A methionine next to a proline marks this site on the target, a PAS domain-containing protein from Hyphomicrobiales. Arginines and a hydrophobic patch of strand residues lie nearby.

Target sequence: MEGMFRDARLAHLFDYWRERRGNRPAPARRNIRPMEIPSILSIIHLIDVYENPLAFRHRLIGSEIIEALGRDVTGKWVDEEIYGEMAGEVFDGLAAVAWEMRPYRRLSRLDWIARPWLAMESLEMPLLDDDGRVNMILVGSSHFTVGADWGVARRLSWPITV

Starting binder, a 64-residue minibinder with three helices: MMTYEELLDELDELIWKYALGGNGGNLTEKERKRLKKLLKIYREILKKYGKKNEFIDEIYKEIQ

The two are predicted to dock like this:
Amino acid sequence: MEGMFRDARLAHLFDYWRERRGNRPAPARRNIRPMEIPSILSIIHLIDVYENPLAFRHRLIGSEIIEALGRDVTGKWVDEEIYGEMAGEVFDGLAAVAWEMRPYRRLSRLDWIARPWLAMESLEMPLLDDDGRVNMILVGSSHFTVGADWGVARRLSWPITV
Amino acid sequence: MMTYEELLDELDELIWKYALGGNGGNLTEKERKRLKKLLKIYREILKKYGKKNEFIDEIYKEIQ
């Protein structure tokens, strides 16, 4: 798995999530403990999953992510106010994690928030409630500078088989 | 009286808010006081069993 991610901190986060998962489809929320991963907390954010209707809300956002976005979206819904034209794709990506109960790796360019020099590698992973439903998504996001010759489309996504 | 599991659950939630909120920027004054109290208790438990956690000690120092 180390070769899958550009940022070693995402590999660390994935290995931790996998270890806490055991033989279940995903770990429970309480299985993910901040004192066990102190070195990577700045790239983590937590997203609450709501049903009826399906919706996502930023629960807590790491400092590196706040810096990259230029704002703290803690407590805000995943919608057009935050993501503009990307809102549909962001929502659909989180829905895929919740529905399929499996991790996704993504590469995105942040030109949609007027930061075309910035790209993001992200890892989105389900967390379960006591009933076995996805009630939270654990996300790691790594940001890096890119040049004009960066060839990645606006957003690419790959499911991870676990 | 709070159980060890209850202590860890509440401590984890407050540490998430502290660490992700820029050294406690997301904590209310009440939550900050509560975190300080729980960190003290948890550090005493670790010490009793001959254990130490550098991250916990760092937060405890910062929040004083």

All structures and effects on binding here are computed by a model, and none is measured. Each variant is made from the best design so far, called the parent, and is compared with it. Mutations are always in the binder.

E13V changes a helix 1 glutamate that forms salt bridges with target R29 and R59. It appears to impair predicted binding severely. The variant has no reliable pose, probably because a short, uncharged valine cannot pair with the arginines.

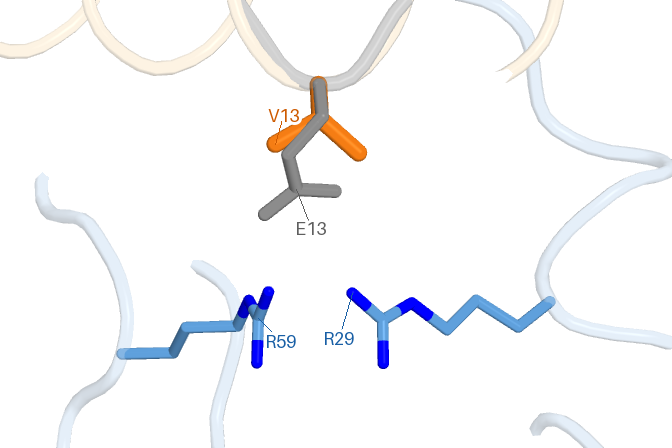
E13V, laid onto the parent's pose, near target R29 and R59, with the old side chain gray, the new one orange and target residues blue. Throughout, dashed lines are the polar contacts of just the one model drawn; the text goes by what most predictions agree on, which may be fewer bonds.

F55Y adds a hydroxyl to a helix 3 ring that rests against target M35, P38 and L41. This variant is predicted to bind more tightly and becomes the parent. Tyrosine touches the same residues, so the contacts do not explain the gain.

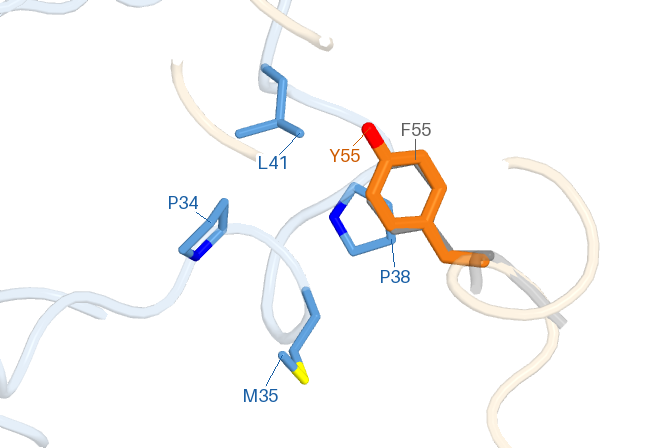
F55Y with target P34, M35, P38 and L41.

L20F enlarges a helix 1 leucine lying against target L41 and L60. In the model it underperforms the parent. The ring keeps L60 and reaches target I44, I61 and G62, but leaves L41, while binder W16 loses target I32. The extra bulk may displace neighboring packing.

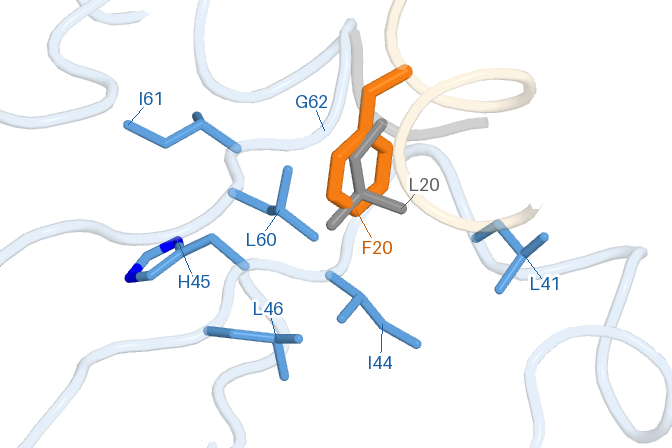
L20F with target L41, I44, L60, I61 and G62.

D12F replaces a helix 1 aspartate that lies against target R33 and P34 and pairs with the charge of R33. The computed effect is strongly unfavorable. Phenylalanine touches both residues and adds target M35, but the salt bridge is gone. Added hydrophobic contact seems a poor substitute for it.

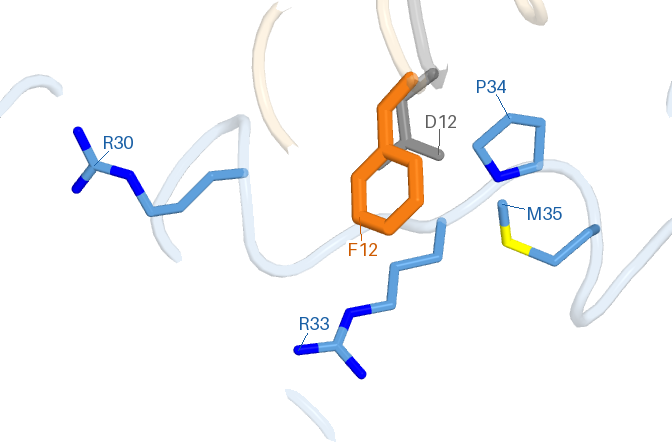
D12F with target R30, R33, P34 and M35.

Y55R puts a positive charge in place of the ring on target M35, P38 and L41. The prediction is a major setback. The model cannot place the binder with confidence, and a flexible, charged side chain probably suits this nonpolar patch badly.

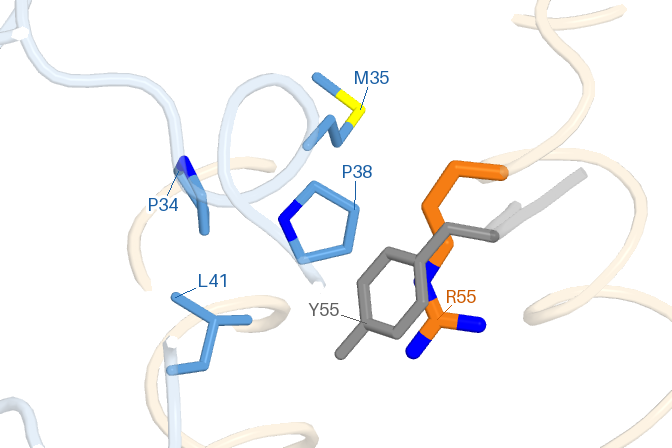
Y55R with target P34, M35, P38 and L41.

E13L swaps the glutamate bridging target R29 and R59 for a leucine. It appears to weaken modelled binding greatly. Leucine only grazes R59, and a new salt bridge from binder D9 to R29 does not compensate. Along with valine, this suggests that the position needs its charge.

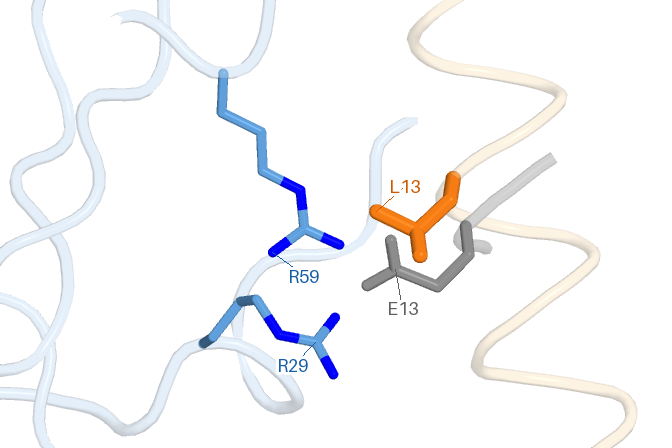
E13L with target R29 and R59.

K17M replaces a helix 1 lysine that leans on target L60. The variant is expected to bind more tightly than the parent and is carried forward. Methionine keeps that contact, and binder G21 gains a backbone hydrogen bond with target I61. An uncharged chain plausibly suits a leucine neighbor better, especially on an arginine-rich surface.

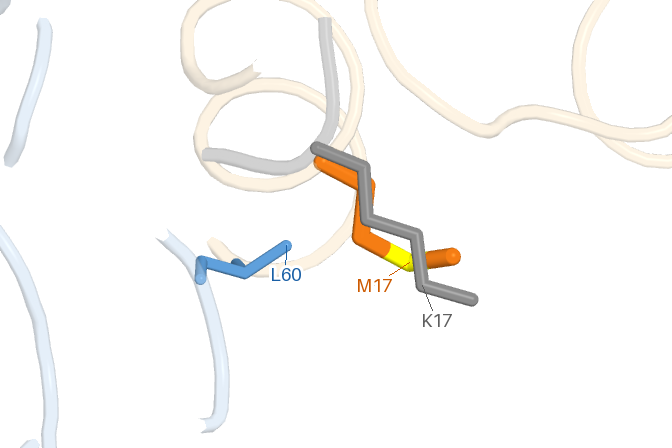
K17M with target L60.

Y42M removes a helix 2 ring that touches target M35. Its predicted binding falls short of the parent's. The new methionine makes no lasting contact with the target, so the ring's shape may be what holds this position against M35.

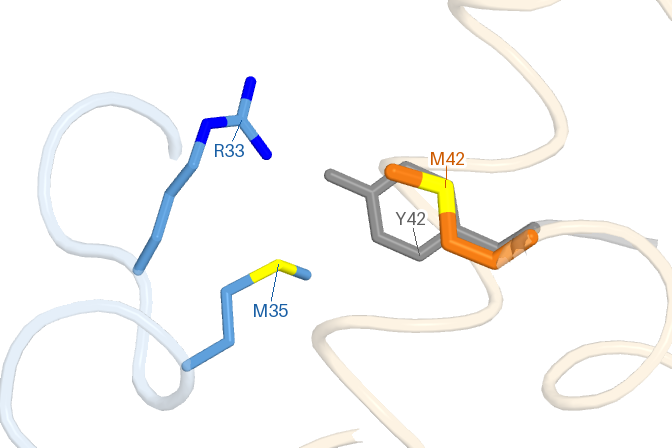
Y42M with target R33 and M35.

E5D shortens a helix 1 glutamate that only brushes target R30. The computed effect is neutral, and the parent stays. Aspartate has no persistent target contact, but there was probably little to lose at this edge of the interface.

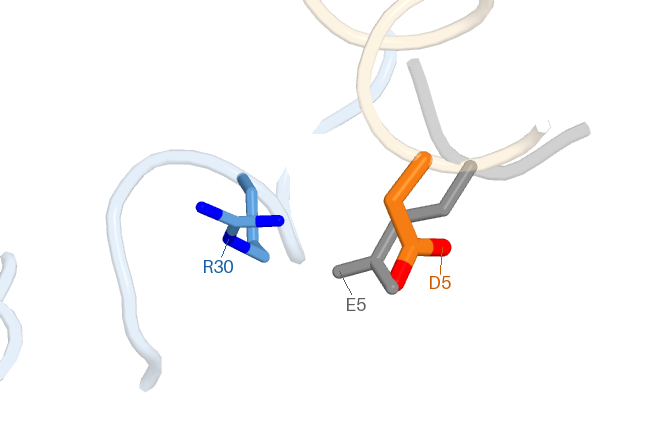
E5D with target R30.

N26H alters a loop asparagine in faint contact with target T74. The model finds a neutral change, which is not kept. Histidine lies against target L60 and T74 and hydrogen bonds to target D72, while the bond from binder G21 to target I61 disappears. The gains and the loss may cancel.

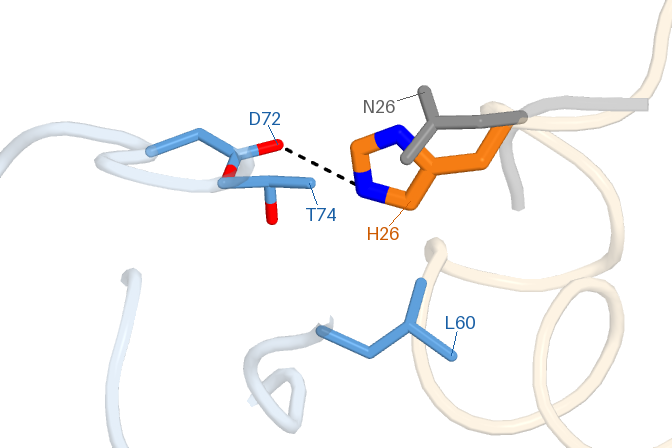
N26H with target L60, D72 and T74.

A19S adds a hydroxyl to a helix 1 alanine that scarcely reaches target L41. It appears to improve predicted binding and joins the parent. Serine is just as marginal a contact, and the differences lie elsewhere. Binder N53 now rests on target M35 and hydrogen bonds to its backbone, and binder Y42 trades M35 for a hydrogen bond to target R33. The contacts of binder L8 with target R33 and binder G21 with target I61 are lost. The benefit may come from a small shift in how the binder sits.

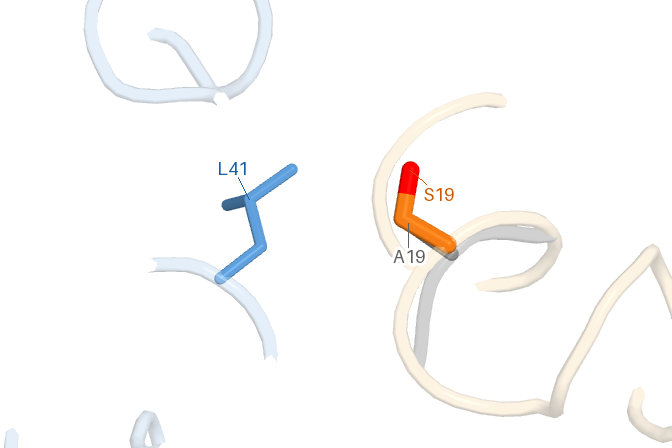
A19S with target L41.

N53D puts a charge on the loop asparagine that touches target M35 and bonds to its backbone. This variant is predicted to bind far less tightly than the parent. Aspartate hardly reaches M35, and binder Y42 returns from target R33 to M35. Asparagine's amide can donate a hydrogen bond and a carboxylate cannot, which may account for the loss.

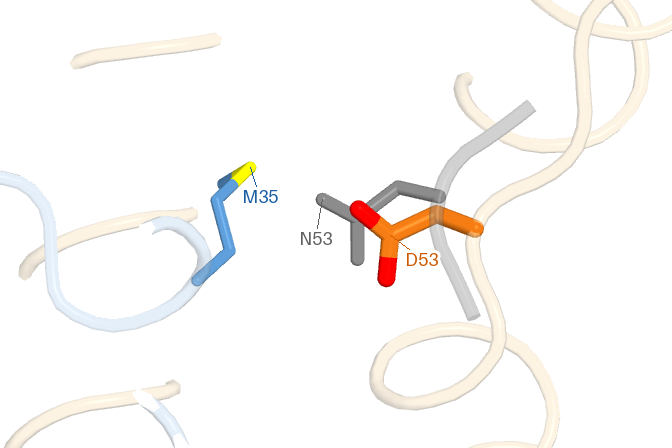
N53D with target M35.

E13R reverses the charge paired with target R29 and R59. It underperforms the parent by a wide margin in the model. The new arginine holds no target contact, and binder D9, Y42 and N53 lose their polar bonds to target R30, R33 and M35, respectively. Repulsion is likely, although valine and leucine suggest that losing the acid is damaging enough.

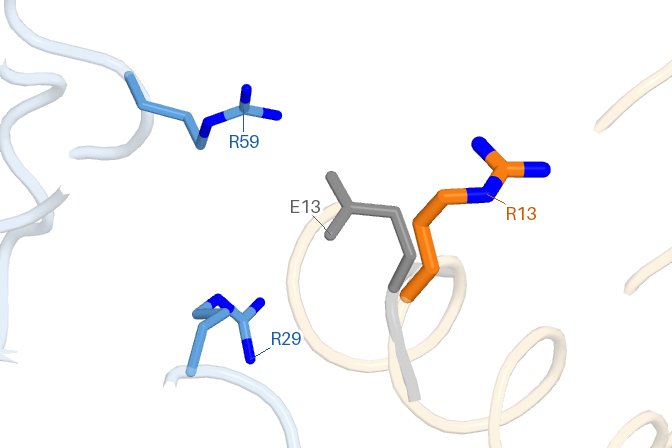
E13R with target R29 and R59.

W16L shrinks the helix 1 tryptophan that spans target I32, P34, L41, I44 and L46. The computed verdict is strongly unfavorable. No dependable pose emerges. Leucine is hydrophobic too, but is probably too small to fill the space between the target's loop, helices and strands.

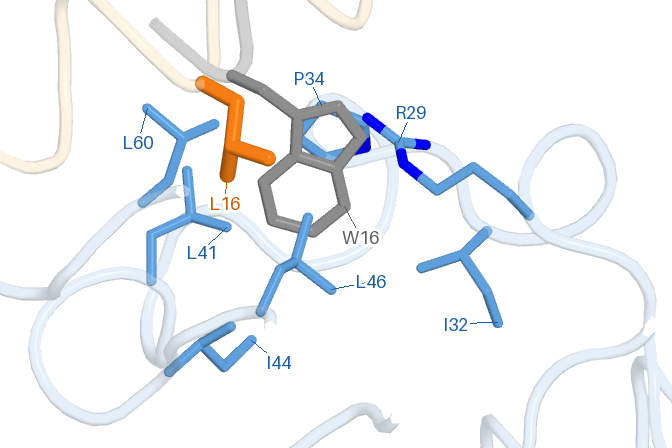
W16L with target I32, P34, L41, I44 and L46.

Y55H puts a smaller, more polar ring where tyrosine covers target M35, P38 and L41. The model reports a large setback. Histidine keeps only P38, and the polar bonds of binder D9, Y42 and N53 to the target are lost. Aromatic character alone seems insufficient here.

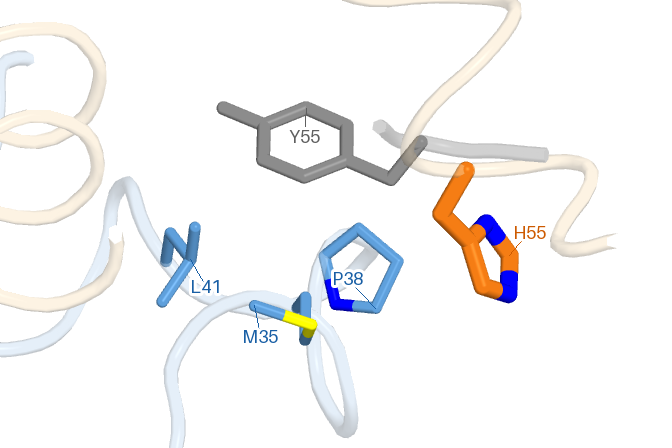
Y55H with target M35, P38 and L41.

Y55L exchanges the same tyrosine on target M35, P38 and L41 for an aliphatic side chain. It appears to reduce predicted binding sharply. Leucine keeps M35 and P38 but misses L41, and binder Y42 loses its bond to target R33. Of the residues tried here, only phenylalanine and tyrosine are seen to span the patch, which points to a need for a large, mostly nonpolar ring.

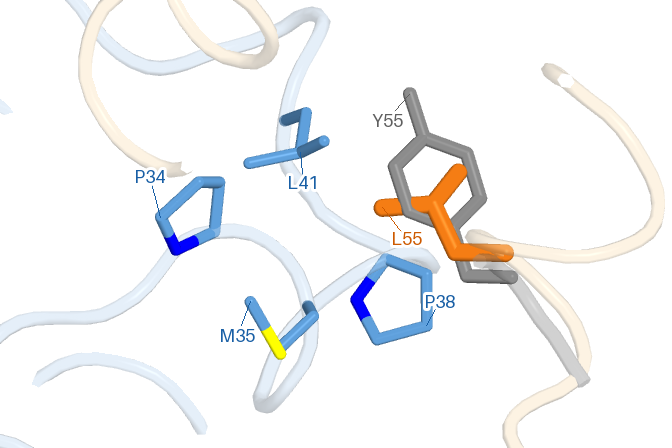
Y55L with target P34, M35, P38 and L41.

The best design overall is F55Y/K17M/A19S. It is predicted to bind far better than the starting binder, and its interface is modelled with confidence.

Final sequence: MMTYEELLDELDELIWMYSLGGNGGNLTEKERKRLKKLLKIYREILKKYGKKNEYIDEIYKEIQ

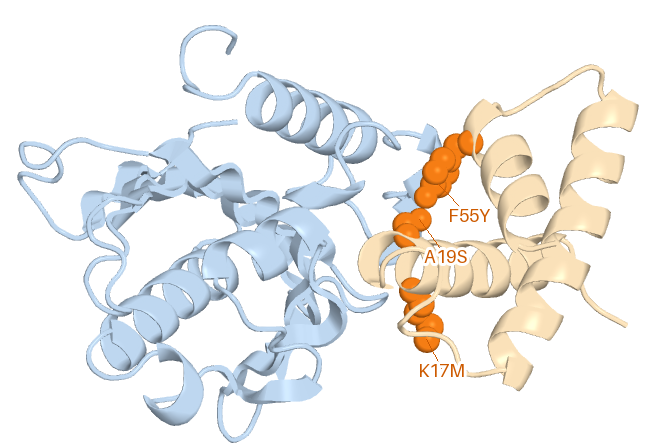
The whole final complex, with the target pale blue, the binder pale orange and the side chains that differ from the start as orange spheres.

Against this target, the predictions favor large aromatic anchors flanked by acids. Binder W16 covers the hydrophobic surface of target I32, P34, L41, I44 and L46. Position 55 needs a ring spanning target M35, P38 and L41, with tyrosine ahead of phenylalanine. Binder E13 pairs with target R29 and R59, and binder D12 with target R33. Binder D9 pairs with target R30, although it is never mutated.

Around this core, the model prefers methionine at binder position 17 and leucine at 20, both against target L60, and serine at 19, whose effect seems indirect. It also favors asparagine at 53 for the target's M35 backbone, and tyrosine at 42. Binder positions 5 and 26 tolerate the changes tried. The predictions argue against neutralizing the acids at 12 and 13, reversing the charge at 13, shrinking either anchor, putting arginine at 55 or aspartate at 53, and adding bulk at 20.